# Nanobody substitutions against a Nitratireductor pacificus TPR protein

The target is a TPR repeat-containing protein from Nitratireductor pacificus.

Target sequence, possibly a single domain: MMHEELKPTEQAAFDRANRGIELGVDAKHAQSLEEWRAATEIVGSGDVREDLAQWVKSGYGAALYDTGAYAEAIEIALETLQWSEAQRSVLSLLTVARSQLALGYTDAAKPYLQKIHERIGADIYEQFEDDKHATIRSAL

Starting nanobody, numbered sequentially along its chain: EVQLVESGGGLVQTGDSLRLSCAASGSLYSYYYMAWFRQAPGKQRELVARVVIPDLTDYADFAKVRFTISRDTAKQTVYLQMSSLRPEDTAVYYCAVVDLSRLYWGQGTQVTVSS

Modelled complex:
Amino acid sequence: MMHEELKPTEQAAFDRANRGIELGVDAKHAQSLEEWRAATEIVGSGDVREDLAQWVKSGYGAALYDTGAYAEAIEIALETLQWSEAQRSVLSLLTVARSQLALGYTDAAKPYLQKIHERIGADIYEQFEDDKHATIRSAL
Amino acid sequence: EVQLVESGGGLVQTGDSLRLSCAASGSLYSYYYMAWFRQAPGKQRELVARVVIPDLTDYADFAKVRFTISRDTAKQTVYLQMSSLRPEDTAVYYCAVVDLSRLYWGQGTQVTVSS
Repeated sequence: MMHEELKPTEQAAFDRANRGIELGVDAKHAQSLEEWRAATEIVGSGDVREDLAQWVKSGYGAALYDTGAYAEAIEIALETLQWSEAQRSVLSLLTVARSQLALGYTDAAKPYLQKIHERIGADIYEQFEDDKHATIRSAL
Repeated sequence: EVQLVESGGGLVQTGDSLRLSCAASGSLYSYYYMAWFRQAPGKQRELVARVVIPDLTDYADFAKVRFTISRDTAKQTVYLQMSSLRPEDTAVYYCAVVDLSRLYWGQGTQVTVSS
């Protein structure tokens, strides 16, 4: 069975999100966030595939974290958490945990750090700056 | 570290089909972005196709009818099925993966399509 093509609005959001990825890997985080925000606005207007909307919002949460918008990153990543985990992805868990640690909410971060560790083991330490490692060890 | 290894390239005739594979060594943790690019001699690298989850795909115009991208998440592998190959498809084909904001490239596999 062939996959259906994206509608024009879905294609627009998809293009913006992919540009957000490209900018993000180049560490152009402010520009990346602008693309992810635009994609999120498109999928929020409705009438788009749910998997596209969830994927876009999960990337938007990560982009918010990259710019230091930690409270908003938590809000968005919690909305995509269940979907992200169903895709066998730690992205939304990581966005929540990273943002909570950046805000000093160490106790709130603990259950998310434990879930990440269950999934990726010791590789969790590569996902955080060195100054968070002692906190992570204490939470696990 | 994640390393990407492409395979399946070679010399074929016009009209033939090929299936390219790209397997990741090491663990991928997001599975959100996998793509094929190609670069012909003297030309810029260009997107061929990308997939972000199993059924969200995008193709360059030249690939839309003749090529299909797919993936096997359990094997951490992305595929490019190429059909009705033409001499202008001759290029080095590269896979690219973005995982947790890190970009990985394979070393490339040569596809040569003769008349």

All structures and effects described here come from computer predictions, and none was measured.

## CDR1 and CDR3 around target V90 and L91

The first mutant, Y31->R/D58->N/L100->R/R102->Y, had a strongly negative predicted effect. Binder L100 had rested against the target's hydrophobic V90, L91 and L94. Arginine gave that up for a salt bridge to target D66, which brought it near the like charge of target R98. That trade may have been costly, though it was not tested alone. N58 kept its contact with target F14, while positions 31 and 102 had little or no contact before or after.

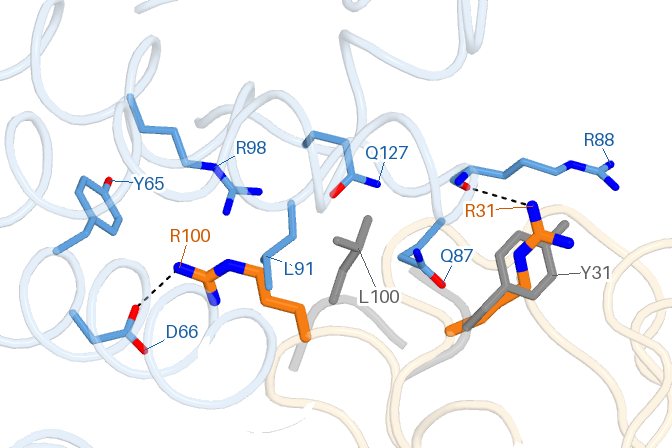
L100->R and Y31->R near target D66, R88, L91 and R98, with old side chains gray, new ones orange and target residues blue. Dashes in these pictures mark polar contacts in a single prediction; a bond that most other predictions lack is treated as absent in the text.

With Y29->V/Y32->R/V98->L, the modelled interaction stayed about as strong as at the start. V29 lost the tyrosine's hydrogen bond to target D123 but kept the backbone hydrogen bond to target V90, which needs no particular side chain. R32 still lay against target L91, and L98 held target I21 while losing V25. The starting design remained the best so far.

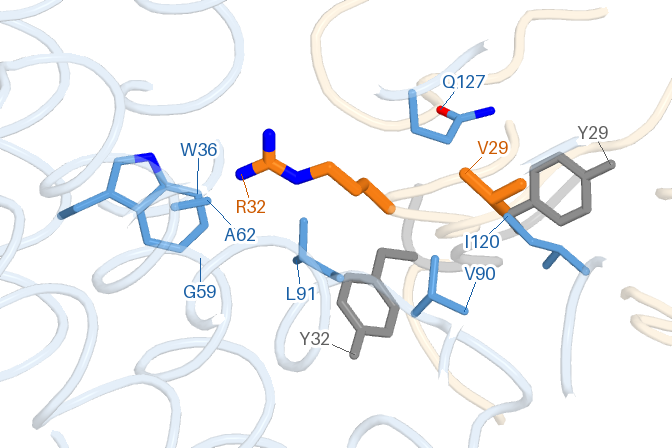
Y29->V and Y32->R beside target V90, L91 and I120.

## CDR2 at target W55, and the neighboring loops

V52->Q/D55->N/L103->F was expected to hurt. Q52 met target F14 and W55 as valine had, F103 stayed on target V25, and N55 newly reached target E4. These contacts do not explain the decline.

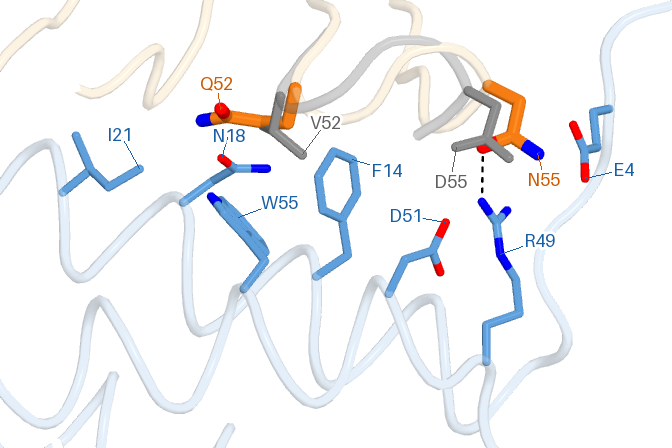
V52->Q and D55->N with target E4, F14 and W55.

The modelled interaction got stronger with V52->S/S101->N. Binder S101 had only brushed the target, whereas the longer asparagine lay against target G24 and hydrogen-bonded to D66, a plausible source of the gain. The small S52 kept target W55 but left F14, and binder P54 also settled against W55. Both substitutions were carried forward in the new best design so far.

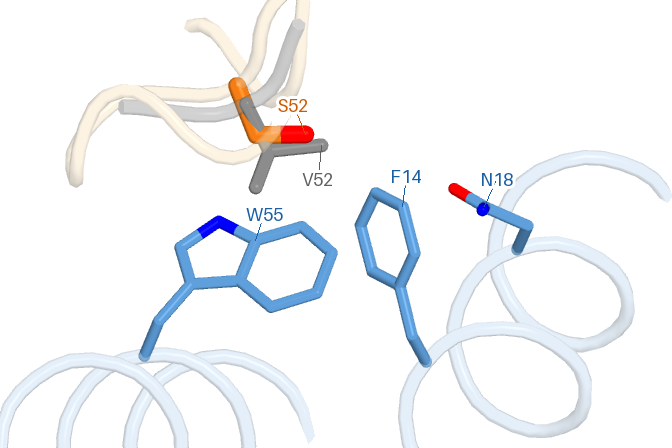
V52->S among target F14, N18 and W55.

For S30->R/Y33->H/R50->F, the predicted effect was strongly negative. The nanobody could no longer be placed reliably, so there were no new contacts to read. Previously S30 had touched target L91, Y33 had covered target I21, and R50 had lain against target N18 and paired with E22. Phenylalanine cannot make that salt bridge, but any of the substitutions could have been responsible.

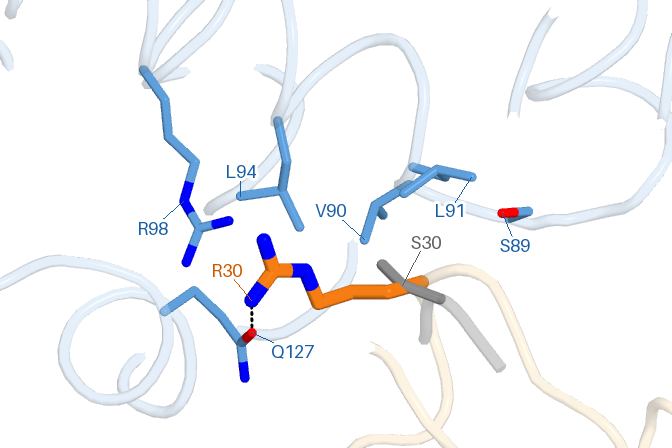
S30->R near target S89, V90, L91 and L94.

S30->T/L56->I/L103->R was expected to help. Threonine, with its extra methyl group, added target V90 to the L91 contact. I56 kept target F14 and L52 and also reached H3, L6 and R49. R103 retained target V25 while forming a salt bridge to E22, which suits a side chain with a greasy stem and a charged tip. Binder Y32 gained target W55 and G59, and binder Y33 hydrogen-bonded to E22. The credit could not be divided, and the whole set entered the best design so far.

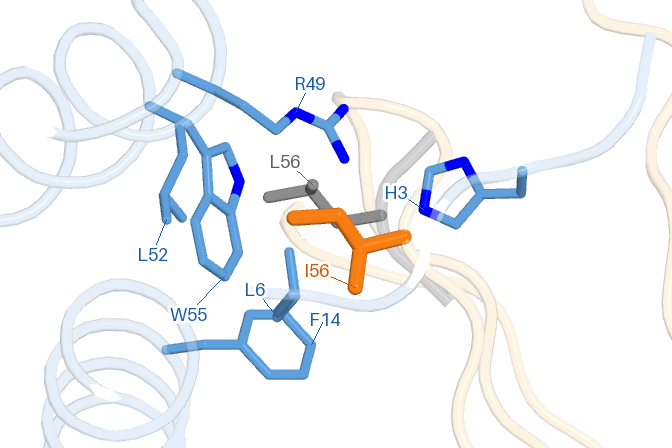
L56->I among target H3, L6, F14, R49 and L52.

I53->S/D58->S left the modelled interaction essentially unchanged and was not adopted. Binder I53 had contacted target W55, W83 and Q87, while serine made a hydrogen bond to W55 instead. S58 only grazed target F14. The new polar contact may have offset the lost packing.

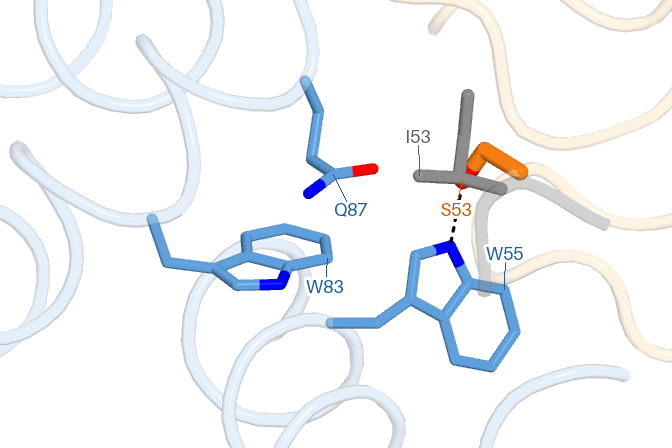
I53->S beside target W55, W83 and Q87.

## Aromatic and polar contacts across the loops

The predicted effect of T30->S/Y33->L was negative. Returning to serine loosened position 30's hold on target V90 and L91. L33 still covered target I21 but, lacking a hydroxyl, could not hydrogen-bond to E22. Both losses were plausible contributors.

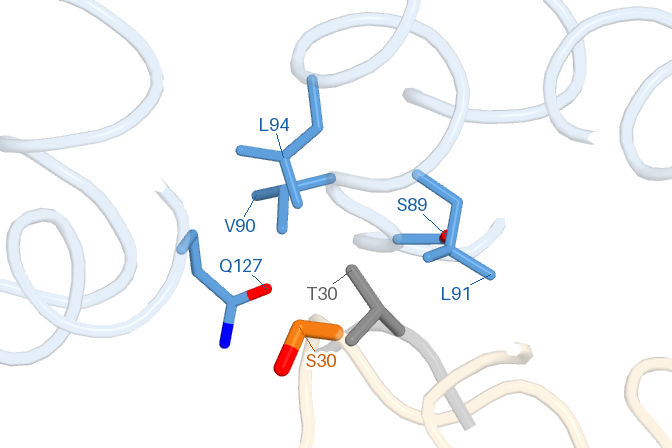
T30->S near target V90, L91, L94 and Q127.

I53->T/P54->H/D55->Y/I56->Y made the modelled interaction weaker. T53 hydrogen-bonded to target W55. H54 lost proline's backbone hydrogen bond to target R49 and instead met W83 and Q87. Y55 hardly reached the target, and Y56 kept most of isoleucine's partners. Elsewhere, binder Y32 lost target W55 and binder D58 lost target F14. Several larger rings in one short loop may have disturbed the surrounding fit.

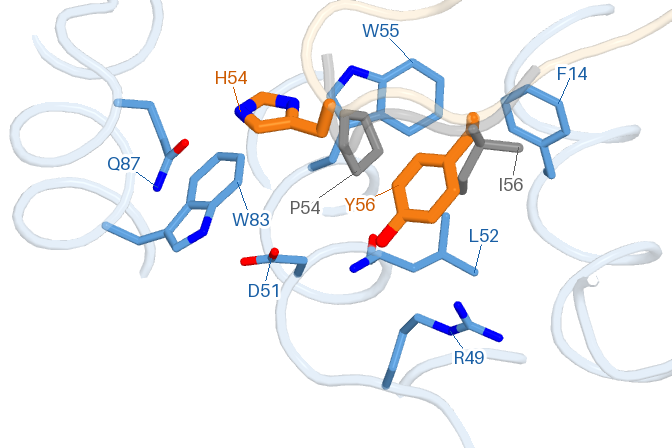
I56->Y and P54->H with target F14, R49, L52, W55, W83 and Q87.

P54->I/D58->S was predicted to make little difference. Isoleucine kept target D51 and W55, added the hydrophobic L52 and W83, and gave up the backbone hydrogen bond to R49. However, binder S52 lost W55 and binder I53 lost W83, so packing seemed mostly to be redistributed. The best design so far stayed the same.

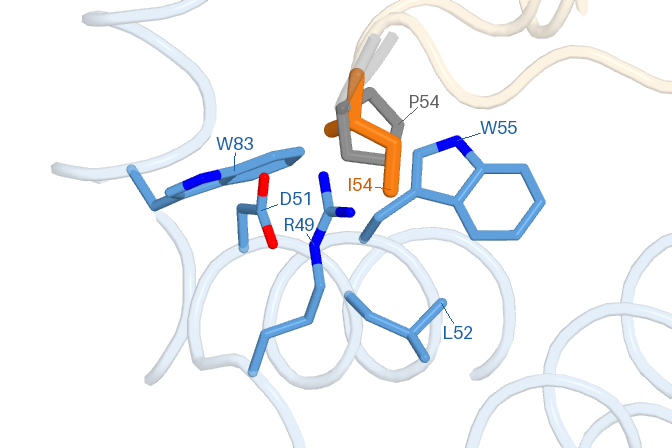
P54->I among target R49, D51, L52, W55 and W83.

Y29->I/N101->S was expected to hurt. I29 preserved the backbone hydrogen bonds to target S89 and V90 and lay against V90, I120 and Q127. S101, however, lost the hydrogen bond to target D66 and most of the G24 contact. Since valine had been tolerated at 29 in an earlier combination, losing the asparagine seemed the likelier cause.

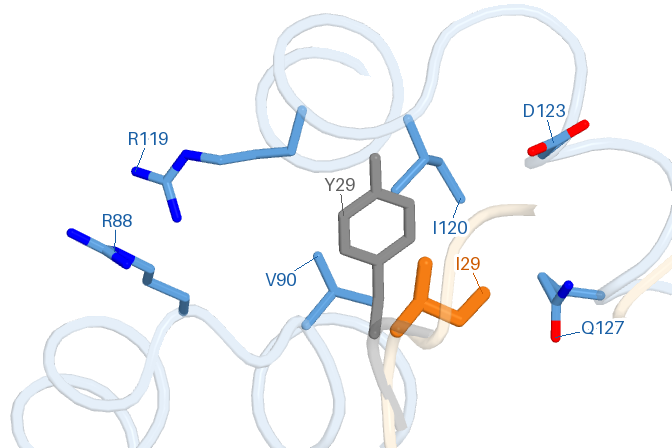
Y29->I beside target V90, I120, D123 and Q127.

The modelled interaction also weakened with Y32->D/D58->S/L100->M. Binder Y32 had spanned target I21, W36, W55, G59 and L91, and aspartate retained only I21. A short, charged side chain is probably a poor match for that largely nonpolar surface. M100 made firmer contacts than leucine, at target V90, L94 and Q127, and S58 stayed on target F14.

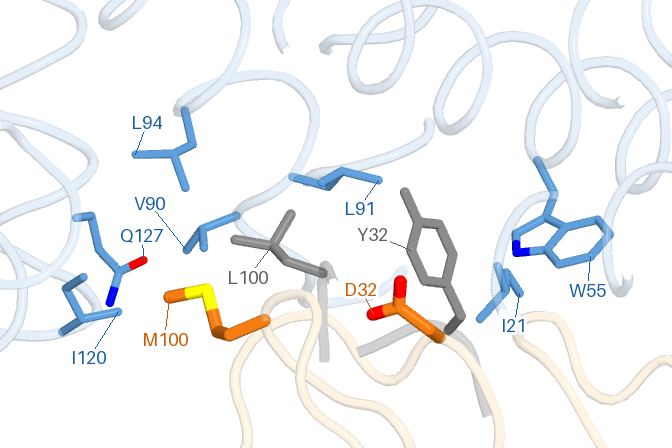
Y32->D and L100->M with target I21, W55, V90, L91 and L94.

## Position 56 near target R49, and other loop sites

I56->G/N101->S/R103->H had a large negative predicted effect, and no dependable binding arrangement emerged. Glycine left no side chain to fill the space by target L6, F14 and L52. Serine had already failed to keep the bond to target D66, and a mostly neutral histidine is a poor replacement in the salt bridge to target E22. Weakening these sites together may have been too much.

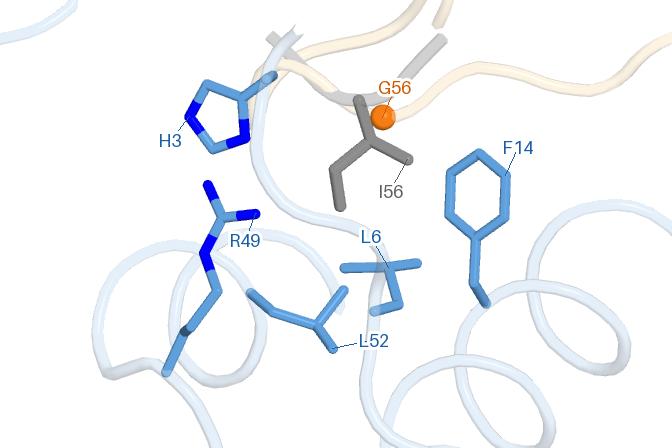
I56->G near target H3, L6, F14, R49 and L52.

P54->V/I56->D came out about level with the best design so far in the predictions and did not replace it. D56 kept target L6 and F14, lost H3 and L52, and formed a salt bridge with R49. V54 lay against target D51, W55 and W83. Position 56 thus did not have to be hydrophobic, perhaps because charge pairing could make up for lost packing.

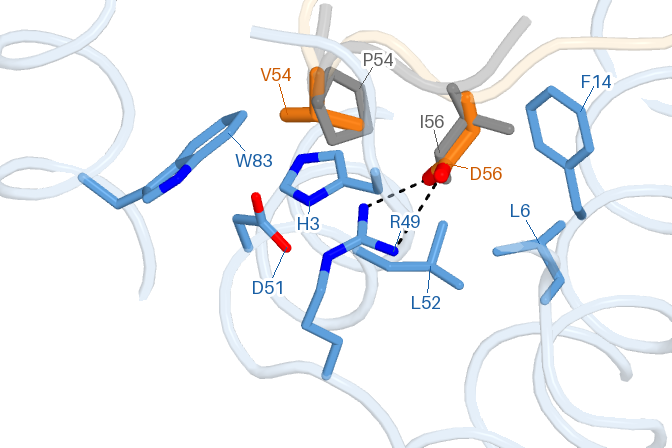
I56->D and P54->V with target L6, F14, R49, D51 and W83.

With Y29->M/T30->Q/I56->R, the modelled interaction got much weaker. M29 kept its backbone hydrogen bonds and added hydrophobic contacts, while Q30 exchanged target V90 for a hydrogen bond to S89. R56 retained only target L6 and F14, losing H3, R49 and L52. Repulsion from R49 would fit the tolerance for aspartate here, although the arginine was not tested alone.

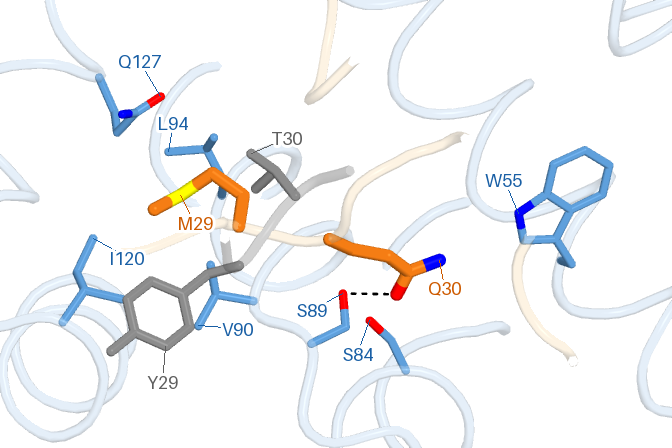
Y29->M and T30->Q near target S89, V90, L94, I120 and Q127.

## The surface around target F14, W55 and W83

Y32->S/S52->K was expected to hurt badly. Serine reduced the tyrosine's broad footprint to a faint touch on target I21. K52 stayed against target F14 and W55 and hydrogen-bonded to N18, but binder I53 lost W55 and binder P54 lost its bond to target R49. Probably the missing ring mattered, and the long lysine may also have displaced CDR2.

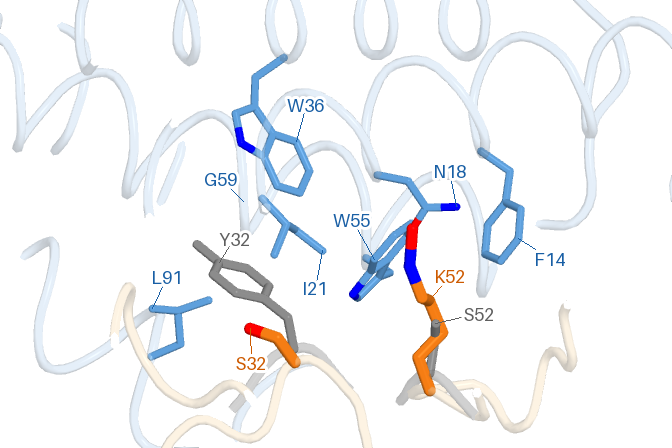
Y32->S and S52->K among target F14, N18, I21, W36, W55 and L91.

The predicted effect of R50->N/S52->T/P54->E was strongly negative too. N50 touched target F14 in place of N18, while T52 kept serine's partners. E54 hydrogen-bonded to target W83 but lost D51 and the backbone bond to R49. Binder Y32 and I53 both stopped packing against target W55. A carboxylate among tryptophans may have been unfavorable, as may shortening R50.

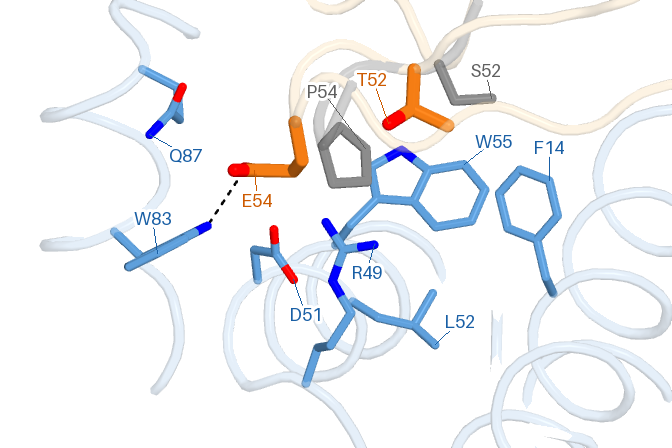
P54->E and S52->T with target F14, R49, D51, W55 and W83.

Y31->L/I53->S/P54->I/D58->S strengthened the modelled interaction and was kept. S53 hydrogen-bonded to target W55, while I54 lay against target L52, W55 and W83. S58 only skimmed target F14, and position 31 had no lasting contact with either side chain. I53->S and P54->I had each been neutral alongside D58->S, so they may work together, with isoleucine taking over the packing that serine gave up. An indirect effect of L31 could not be excluded.

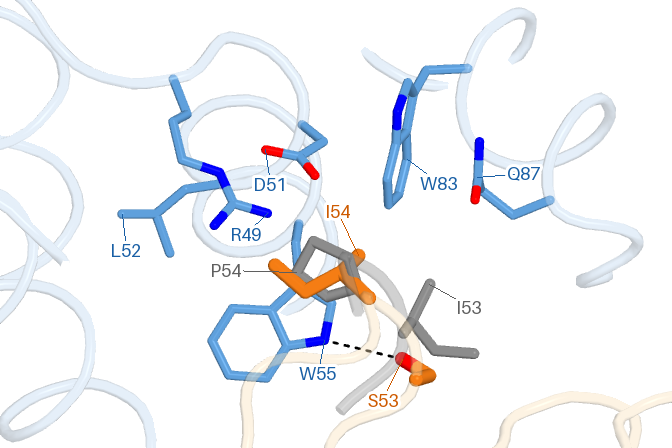
P54->I and I53->S beside target L52, W55, W83 and Q87.

## What the predictions favor

That last mutant was the best overall, with a confidently modelled interface and a much stronger predicted interaction than the start. It carried S30->T/Y31->L/V52->S/I53->S/P54->I/L56->I/D58->S/S101->N/L103->R.

Final sequence: EVQLVESGGGLVQTGDSLRLSCAASGSLYTLYYMAWFRQAPGKQRELVARVSSIDITSYADFAKVRFTISRDTAKQTVYLQMSSLRPEDTAVYYCAVVDLNRRYWGQGTQVTVSS

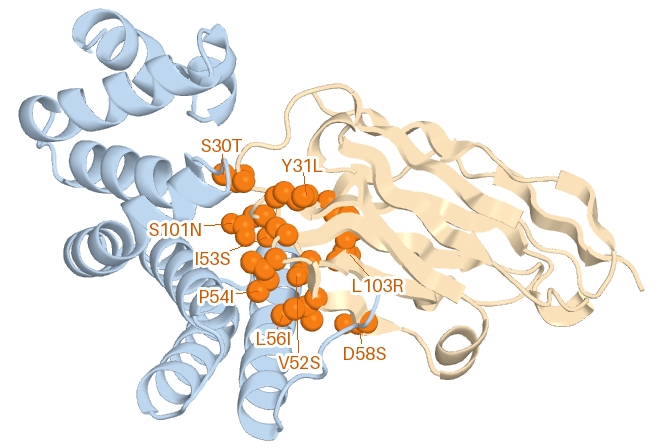
The whole final complex, with the target pale blue, the binder pale orange and side chains that differ from the start as orange spheres.

Because substitutions always came in groups, these preferences are inferences. In CDR1, the predictions favored backbone hydrogen bonds from position 29 to target S89 and V90, with threonine at 30 against V90 and L91. They favored a large side chain at 32, where tyrosine covered target I21, W36, W55 and L91, and tyrosine at 33 to reach target E22.

In CDR2, they favored R50 against target N18, a small serine at 52, and a hydrogen-bonding S53 paired with a hydrophobic I54 around target W55 and W83. Position 56 suited isoleucine against target L6, F14 and R49, with aspartate tolerated. In CDR3, they favored nonpolar residues at 98 and 100 against target I21, V25 and L91, asparagine at 101 for target D66, and arginine at 103 for target E22.

The changes to avoid, judging by the mutants predicted to bind more weakly, were short polar residues at 32, replacement of Y33 or R50, long side chains at 52, glutamate at 54, glycine or arginine at 56, arginine at 100, and a return to serine at 101.